Client: A methionine lies at the heart of this helical site on the virus tail fibre assembly protein, lambda gpK, from an unclassified Enterobacter. How does my 78-residue minibinder meet it?

The target sequence: MRIYYSATSGGFYPDFLKDNYNNVGGGWPADAVEITQRWYEYLLNAQAEGQIIVPNEYGQPVLADAALPTHDDLLRAAEQKRQKFIDDAMQSIGVIQLKQMNGRKISDDEAVKVNAVLDCIERLEALDLSAAPDIEWPEVPGNVA

The starting binder: SEDEEEQLAFEAQMGLSPEEAVVENRYRSLVAWVATLKARRRAERDGDEEGLRRANRDSLRAFRRYERAVRRAERAAQ

Folding the sequences together gives this model.
Amino acid sequence: MRIYYSATSGGFYPDFLKDNYNNVGGGWPADAVEITQRWYEYLLNAQAEGQIIVPNEYGQPVLADAALPTHDDLLRAAEQKRQKFIDDAMQSIGVIQLKQMNGRKISDDEAVKVNAVLDCIERLEALDLSAAPDIEWPEVPGNVA
Amino acid sequence: SEDEEEQLAFEAQMGLSPEEAVVENRYRSLVAWVATLKARRRAERDGDEEGLRRANRDSLRAFRRYERAVRRAERAAQ
């Protein structure tokens, strides 16, 4: 069985289906390049293991590693993580904040926790996120239950 | 409200997409609420009783704005 690859569609086309593509619409790709069945099976096995199949400059299917995140992708992920850490830290003192907003006294232990949260947030705000992925994330005062 | 109109005007001036605007508004409101807690800590450290009362009032207002920002984000996610 002969196998064809289209760089344009990214698809593989067995030769016995060629008449079906021409007869029922959806044409046979004009850029189809023949490959061996052994090469086809090799590509599929590698794809199952996490590699991707891409065209080379001749339109032939070859393997490549999955695309790496760009620096912009890493920066956006770091910003989202910082936002989540600040949000989690504030949630950890939500009940204490309700007490303070309503003029109720808080314990010394509660006051220590509020200050620890604010210290953590100040460390988070001081991070240089442009250094992603090499960021030393502070430990966020826990939502321990 | 005037707060919502001000935020929408800021978002339009900055050219934010609807999705970007929701994320930006939630984050900015959280930061504003944190700032009131920092002001409370300073007032406590300085023994500033009037400053403490002011910081608590500001914190309640900032918390309400944060709640509205969260609800806006929840509606956008539906």

Consultant: Every structure and binding outcome here is a computer prediction, not a measurement. That methionine is the target's Met90, covered by Leu30, Trp33, Val34 and Leu37 from the binder's second helix. Basic side chains on the same helix pair with the target's Asp87, Asp119, Glu122 and Glu125, while the binder's third helix rests against target Met101. Each mutant is compared with the baseline, the best design up to that point.

Client: Binder Arg41, in helix 2, leans on target Leu118 and forms salt bridges with Asp119 and Glu122. Would R41A be preferred over the baseline?

Consultant: No, the baseline is predicted to bind better. The mutant has no reliable placement on the target, probably because alanine gives up both the charge and the reach needed for that acidic pair.

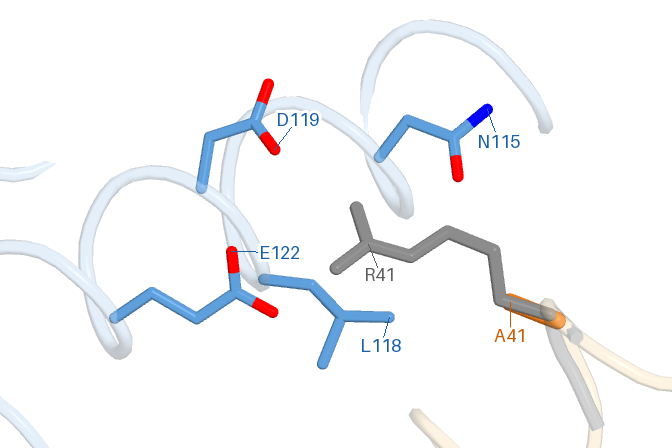
R41A overlaid on the baseline pose near target Leu118, Asp119 and Glu122, with the old side chain gray, the new one orange and target residues blue. These views use one predicted model apiece and draw its polar contacts as dashes; some don't hold up in repeat predictions, and the text doesn't count them.

Client: In binder helix 2, Leu30 touches target Ile86, Asp87 and Met90, and Trp33 also meets Met90. How does a mutant with L30K and W33F bind?

Consultant: More weakly than the baseline, by prediction, and its contacts are uncertain. A charge in a greasy patch and a smaller ring over Met90 could each hurt, but this pair doesn't separate them.

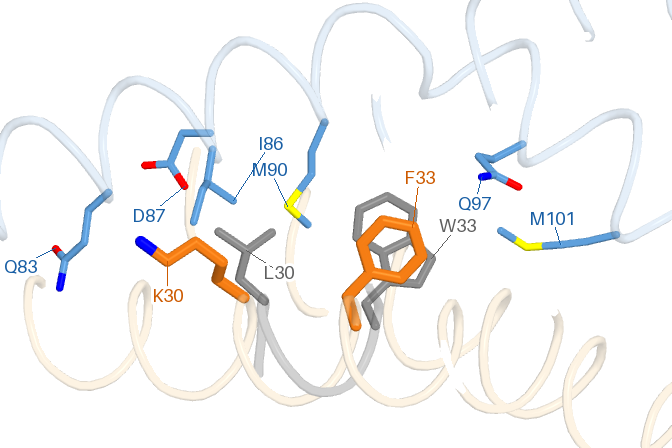
L30K and W33F beside target Ile86, Asp87, Met90 and Gln97.

Client: Tyr66, in binder helix 3, hydrogen-bonds to target Asp87. Does Y66K improve complementarity?

Consultant: No, modelled binding worsens, with no clear docking position. Lysine looks like a natural partner for aspartate, but the rigid tyrosine ring may place its hydroxyl in a way a flexible chain can't match.

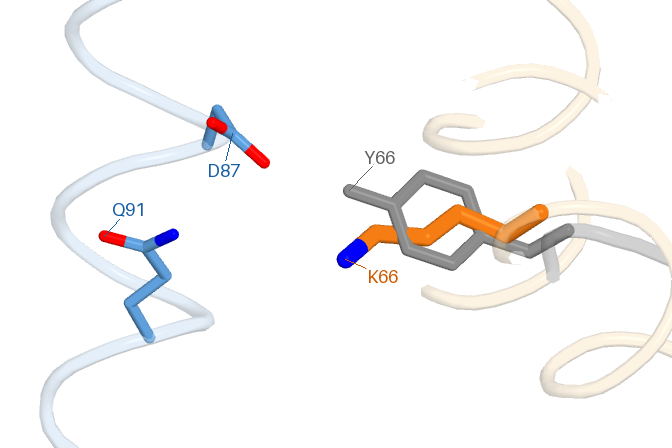
Y66K with target Asp87 and Gln91.

Client: R41K keeps a positive charge where the binder meets target Leu118, Asp119 and Glu122. What is the expected affinity change?

Consultant: A predicted decrease, and the binding geometry is unresolved. Charge alone seems insufficient: arginine's longer reach and broad guanidinium group are probably better at spanning neighbouring carboxylates.

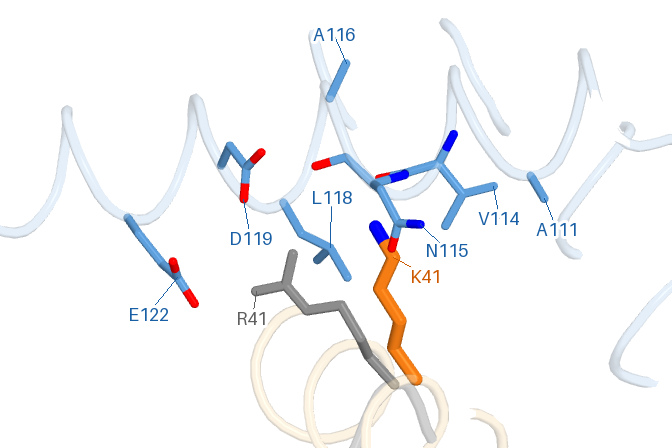
R41K overlaid on the baseline pose near target Asn115, Leu118, Asp119 and Glu122.

Client: Binder Leu60, in helix 3, rests on target Met101. What's the likely effect of L60I?

Consultant: Likely a loss in binding, as the prediction goes, with no dependable contacts to inspect. Isoleucine branches right beside the backbone, which may suit the helix, or the approach to Met101, less well.

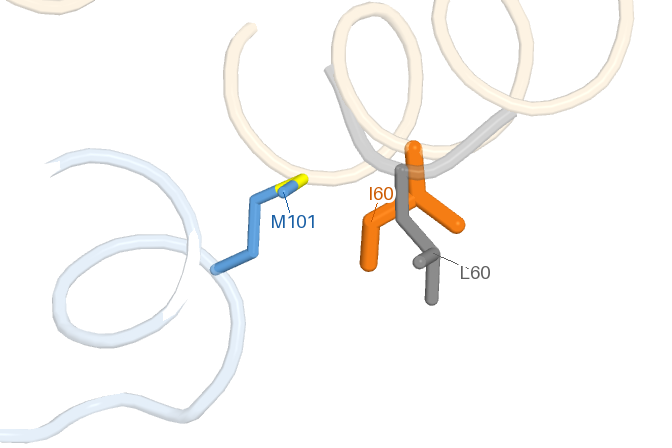
L60I overlaid on the baseline pose beside target Met101.

Client: Binder Met14 in helix 1 and Glu67 in helix 3 have no lasting contact with the target. If I introduce M14Q and E67Q, does binding go down?

Consultant: No, predicted binding goes up, and both mutations enter the baseline. Neither glutamine holds on to the target, though binder Trp33 now reaches target Met101. Removing a negative charge might help against an acidic site, but the contacts don't establish a cause or say which mutation matters.

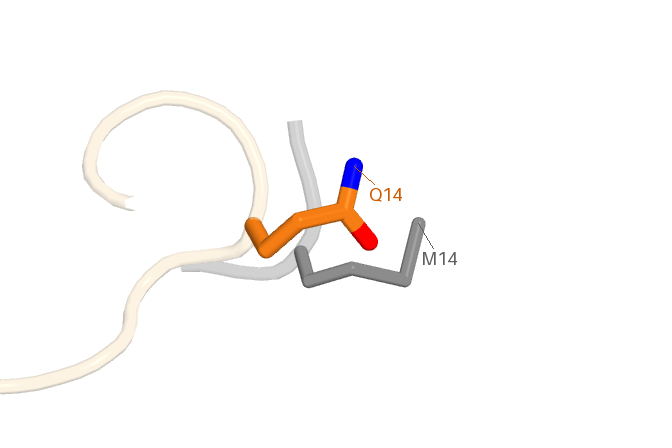
M14Q, with no target residue near enough to draw.

Client: Ser29, in binder helix 2, also lacks a steady partner on the target. Would S29A be preferred?

Consultant: Yes, it is predicted to bind better and becomes the baseline. Alanine makes no regular target contact either, so the interface doesn't explain the gain. Its strong helix preference may steady the segment carrying the binder's Leu30 and Trp33.

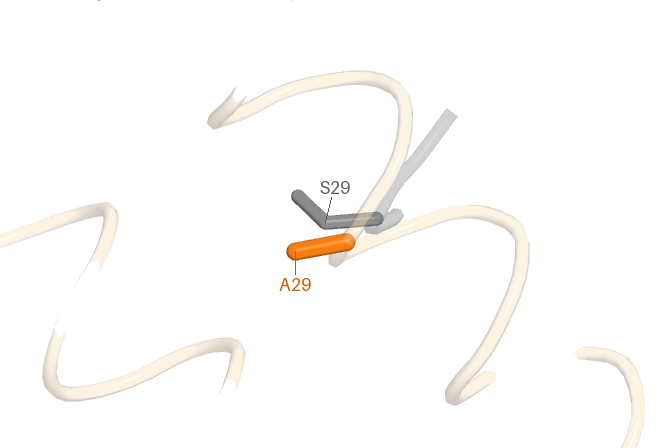
S29A, with no target residue close enough to show.

Client: Binder Lys38, in helix 2, forms a salt bridge with target Glu125, and Leu60 touches target Met101. Describe binding with K38N and L60I together.

Consultant: It is predicted to be far weaker, without a trustworthy bound arrangement. Short, neutral asparagine cannot replace the salt bridge. However, L60I is unfavorable alone in the starting design, so the share due to K38N is unknown.

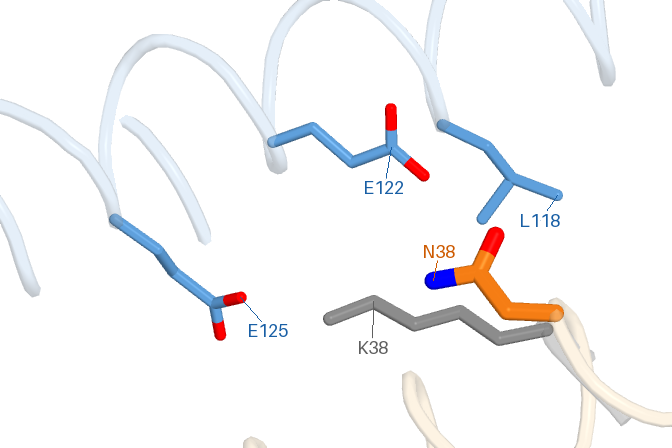
K38N with target Leu118, Glu122 and Glu125.

Client: In binder helix 2, Leu37 sits against target Met90, Gln97 and Leu118, while Arg40 hydrogen-bonds to Gln97 and Gln100 and lies along the latter. Do L37N and R40K improve the fit?

Consultant: No, computed binding worsens sharply, and the mutant can't be placed with confidence. Asparagine puts a polar amide between hydrophobic side chains, and lysine offers fewer hydrogen-bonding options. Either or both could be responsible.

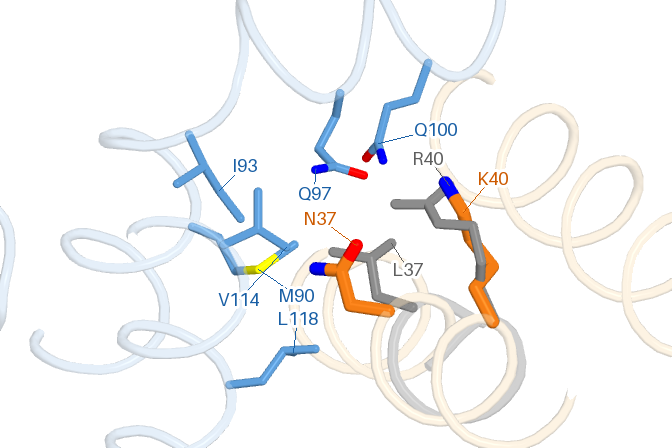
L37N and R40K overlaid on the baseline pose near target Met90, Gln97, Gln100 and Leu118.

Client: What affinity change is expected from L30K alone, replacing the binder leucine that meets target Ile86, Asp87 and Met90?

Consultant: A large predicted decrease, with no settled pose. So L30K is harmful without any change at Trp33. Burying a charge against Ile86 and Met90 probably costs more than nearby Asp87 can repay.

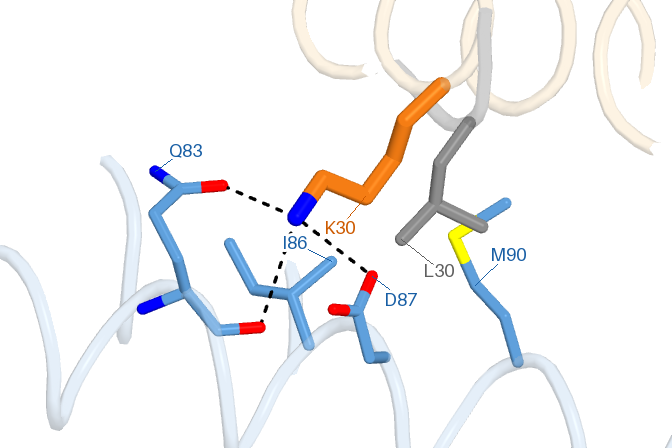
L30K among target Gln83, Ile86, Asp87 and Met90.

Client: Binder Phe10, in helix 1, has no consistent target contact, and Ser59, in helix 3, now only grazes target Met101. What's the likely effect of F10Y with S59N?

Consultant: A gain in predicted binding, so both are carried forward. Tyr10 still has no steady partner, but Asn59 hydrogen-bonds to target Gln97. Binder Trp33 also gains a hydrogen bond to Gln97, and binder Phe63 settles against it. In exchange, the binder's Leu37 and Arg40 let go of Gln97, and Arg40 stops lying along target Gln100. This regrouping plausibly explains the gain, although neither mutation is tested alone.

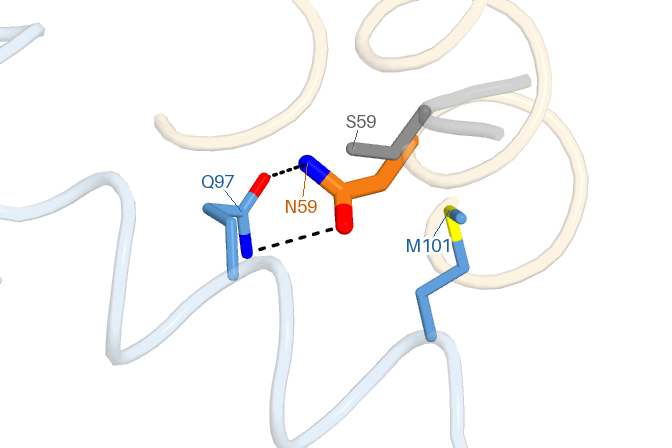
S59N with target Gln97 and Met101.

Client: Arg26, in binder helix 2, forms a salt bridge with target Asp87, and Phe63, in helix 3, covers target Gln97, Leu98 and Met101. If I introduce R26Y and F63T, does binding go down?

Consultant: Yes, it drops steeply in the prediction, leaving the new contacts unknown. Tyrosine removes a charge and threonine removes a broad packing surface, so there are plausible causes on both helices.

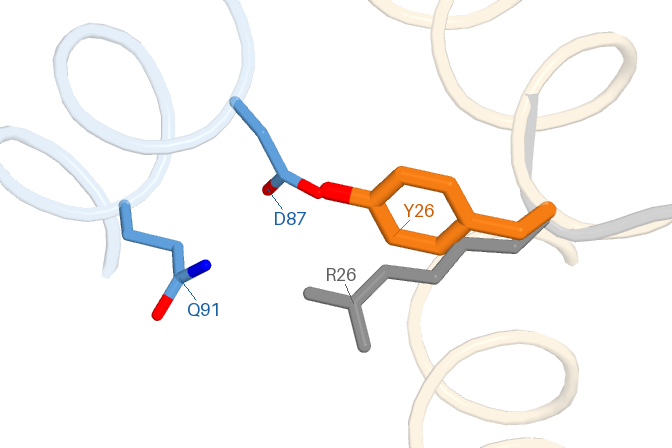
R26Y overlaid on the baseline pose near target Asp87 and Gln91.

Client: Would R41Y be preferred, putting a ring where the binder's arginine engages target Leu118, Asp119 and Glu122?

Consultant: No, the baseline is predicted to bind far better, and no convincing complex emerges. A ring might cover Leu118, but it can't form salt bridges. Taken with alanine and lysine, this suggests the position needs arginine's shape as well as its charge.

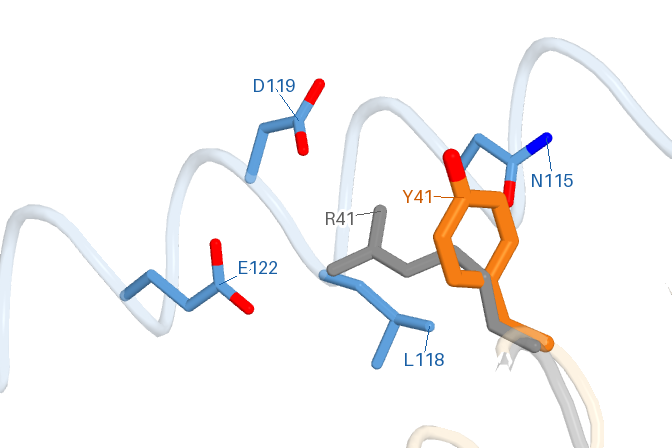
R41Y overlaid on the baseline pose near target Leu118, Asp119 and Glu122.

Client: Binder Tyr66 still hydrogen-bonds to target Asp87. How does Y66K bind when made in the present baseline?

Consultant: Much more weakly, according to the prediction, and again with an uncertain orientation. The mutations adopted since don't rescue it, which supports the idea that this spot favors a well-placed ring and hydroxyl over an extra charge.

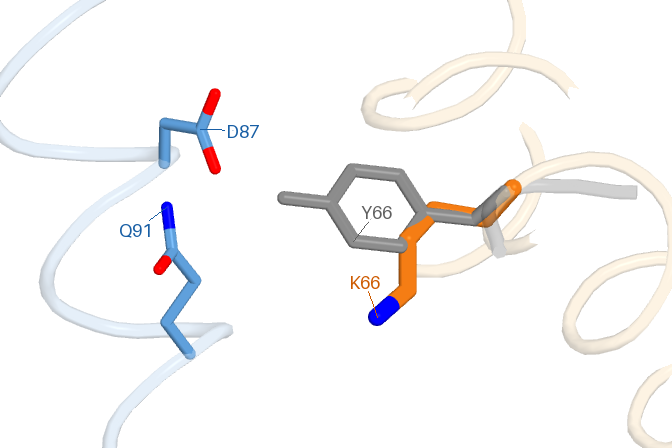
Y66K overlaid on the baseline pose near target Asp87 and Gln91.

Client: Does R26F improve complementarity where the binder's arginine pairs with target Asp87?

Consultant: No, modelled binding worsens greatly, with no reliable structure for the complex. Phenylalanine offers a carboxylate neither charge nor a hydrogen bond. Since this mutation stands alone, it points to the value of Arg26, probably through that salt bridge.

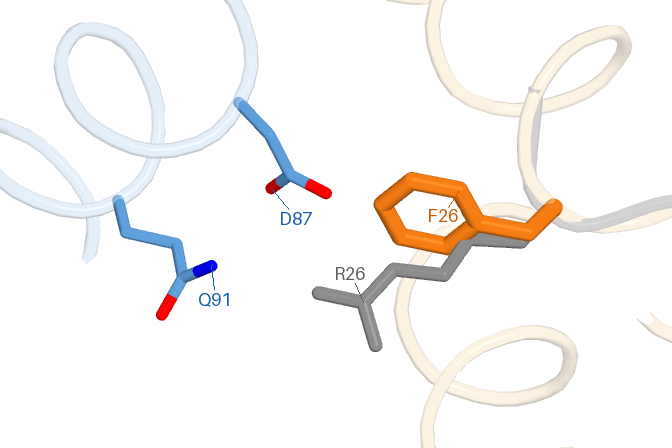
R26F overlaid on the baseline pose near target Asp87 and Gln91.

Client: What affinity change is expected for F63M, given that the binder's ring lies over target Gln97, Leu98 and Met101?

Consultant: A large computed decrease, and where the methionine would sit is unclear. Hydrophobicity alone apparently isn't enough. A flat, rigid ring may cover those residues better than a narrow, flexible chain.

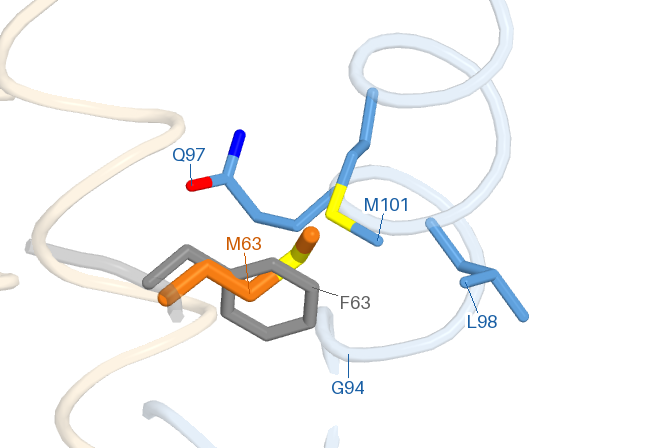
F63M overlaid on the baseline pose near target Gly94, Gln97, Leu98 and Met101.

Client: Binder Val34, in helix 2, nestles against target Met90 and Ile121, and Arg41 meets target Leu118, Asp119 and Glu122. What's the likely effect of V34L with R41E?

Consultant: A heavy loss in predicted binding, with no well-defined interface. Glutamate probably repels the acidic pair. Leucine might also crowd its neighbours, but V34L can't be judged separately here.

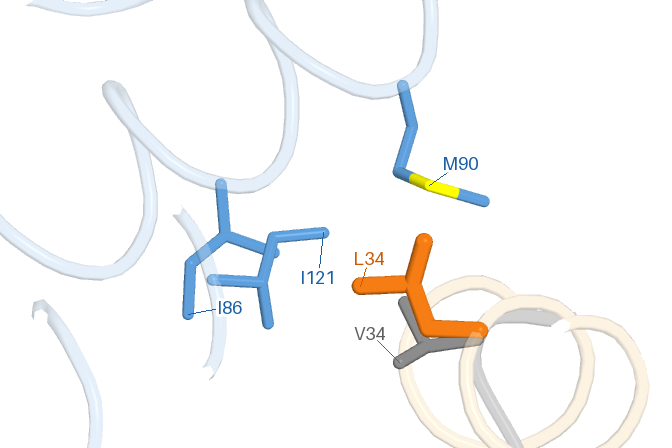
V34L overlaid on the baseline pose near target Ile86, Met90 and Ile121.

Client: Binder Leu30 touches target Ile86, Asp87 and Met90, while Trp33 lies against Met90 and Gln97 and hydrogen-bonds to the latter. If I introduce L30M and W33L, does binding go down?

Consultant: Yes, predicted binding falls a long way. Met30 keeps the same partners, and Leu33 still touches Met90 but has no hold on Gln97. Binder Asn59 loses its hydrogen bond to Gln97 too. That hints that tryptophan supports the whole polar cluster, though a cost from L30M isn't excluded.

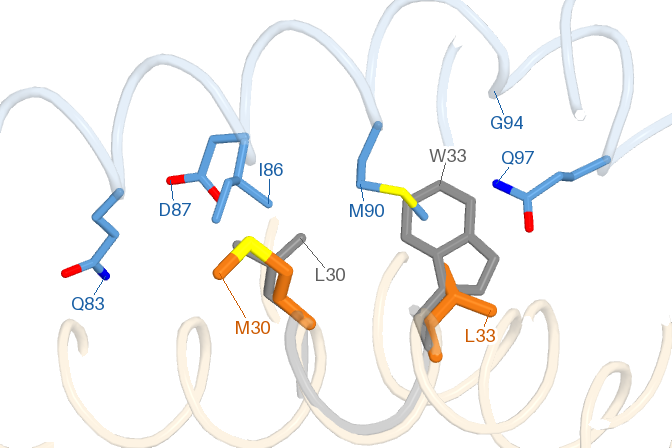
L30M and W33L with target Ile86, Asp87, Met90 and Gln97.

Client: Binder Leu60 rests on target Met101. Would L60R be preferred over the baseline?

Consultant: Yes, it is predicted to bind better and is kept. Arg60 still lies against Met101, and binder Tyr66 now presses on target Asp87 as well as hydrogen-bonding to it. Arginine's hydrocarbon stem may stand in for leucine without isoleucine's branching near the backbone. Its charge might suit this acidic target, but no new salt bridge appears.

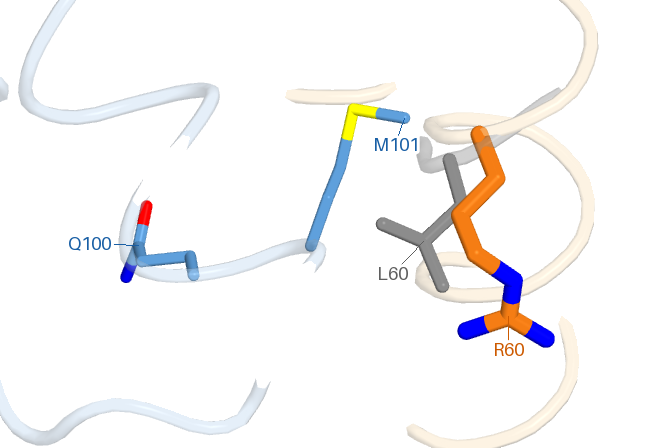
L60R with target Gln100 and Met101.

Client: Which design comes out best overall?

Consultant: The one carrying F10Y, M14Q, S29A, S59N, L60R and E67Q. It is predicted to bind far better than the start, with a confidently modelled interface.

Its sequence: SEDEEEQLAYEAQQGLSPEEAVVENRYRALVAWVATLKARRRAERDGDEEGLRRANRDNRRAFRRYQRAVRRAERAAQ

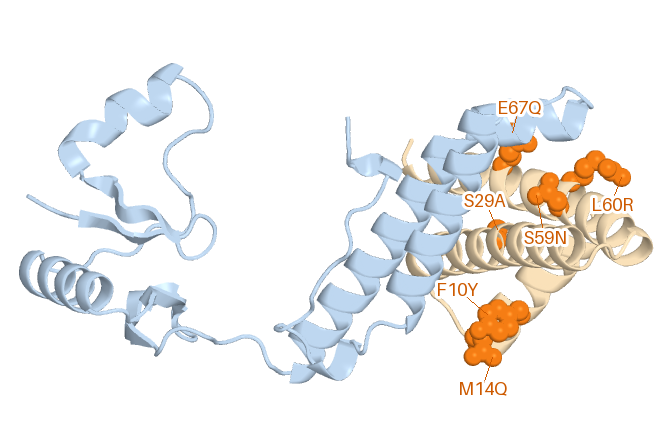
The whole final complex, with the target pale blue, the binder pale orange and side chains that differ from the start as orange spheres.

Client: So what does this target want from a binder?

Consultant: The predictions favor a hydrophobic centre over target Met90, built from the binder's Leu30, Trp33, Val34 and Leu37, with positive charges around it. Binder Arg26 pairs with target Asp87, Lys38 with Glu125, and Arg41 with Asp119 and Glu122. Target Gln97 is best served by hydrogen bonds from binder Trp33 and Asn59, with the Phe63 ring alongside, while binder Arg40 bonds to target Gln100 and Tyr66 to Asp87. Against target Met101, binder position 60 does best with arginine, then leucine, and away from the contacts alanine beats serine at 29.

They disfavor lysine at binder positions 30 and 66, isoleucine at 60, phenylalanine at 26, methionine in place of the ring at 63, and every replacement tried for Arg41, even lysine. The case for the side chains at 33, 34, 37, 38, 40 and 59 is less direct, resting on modelled contacts and paired mutations.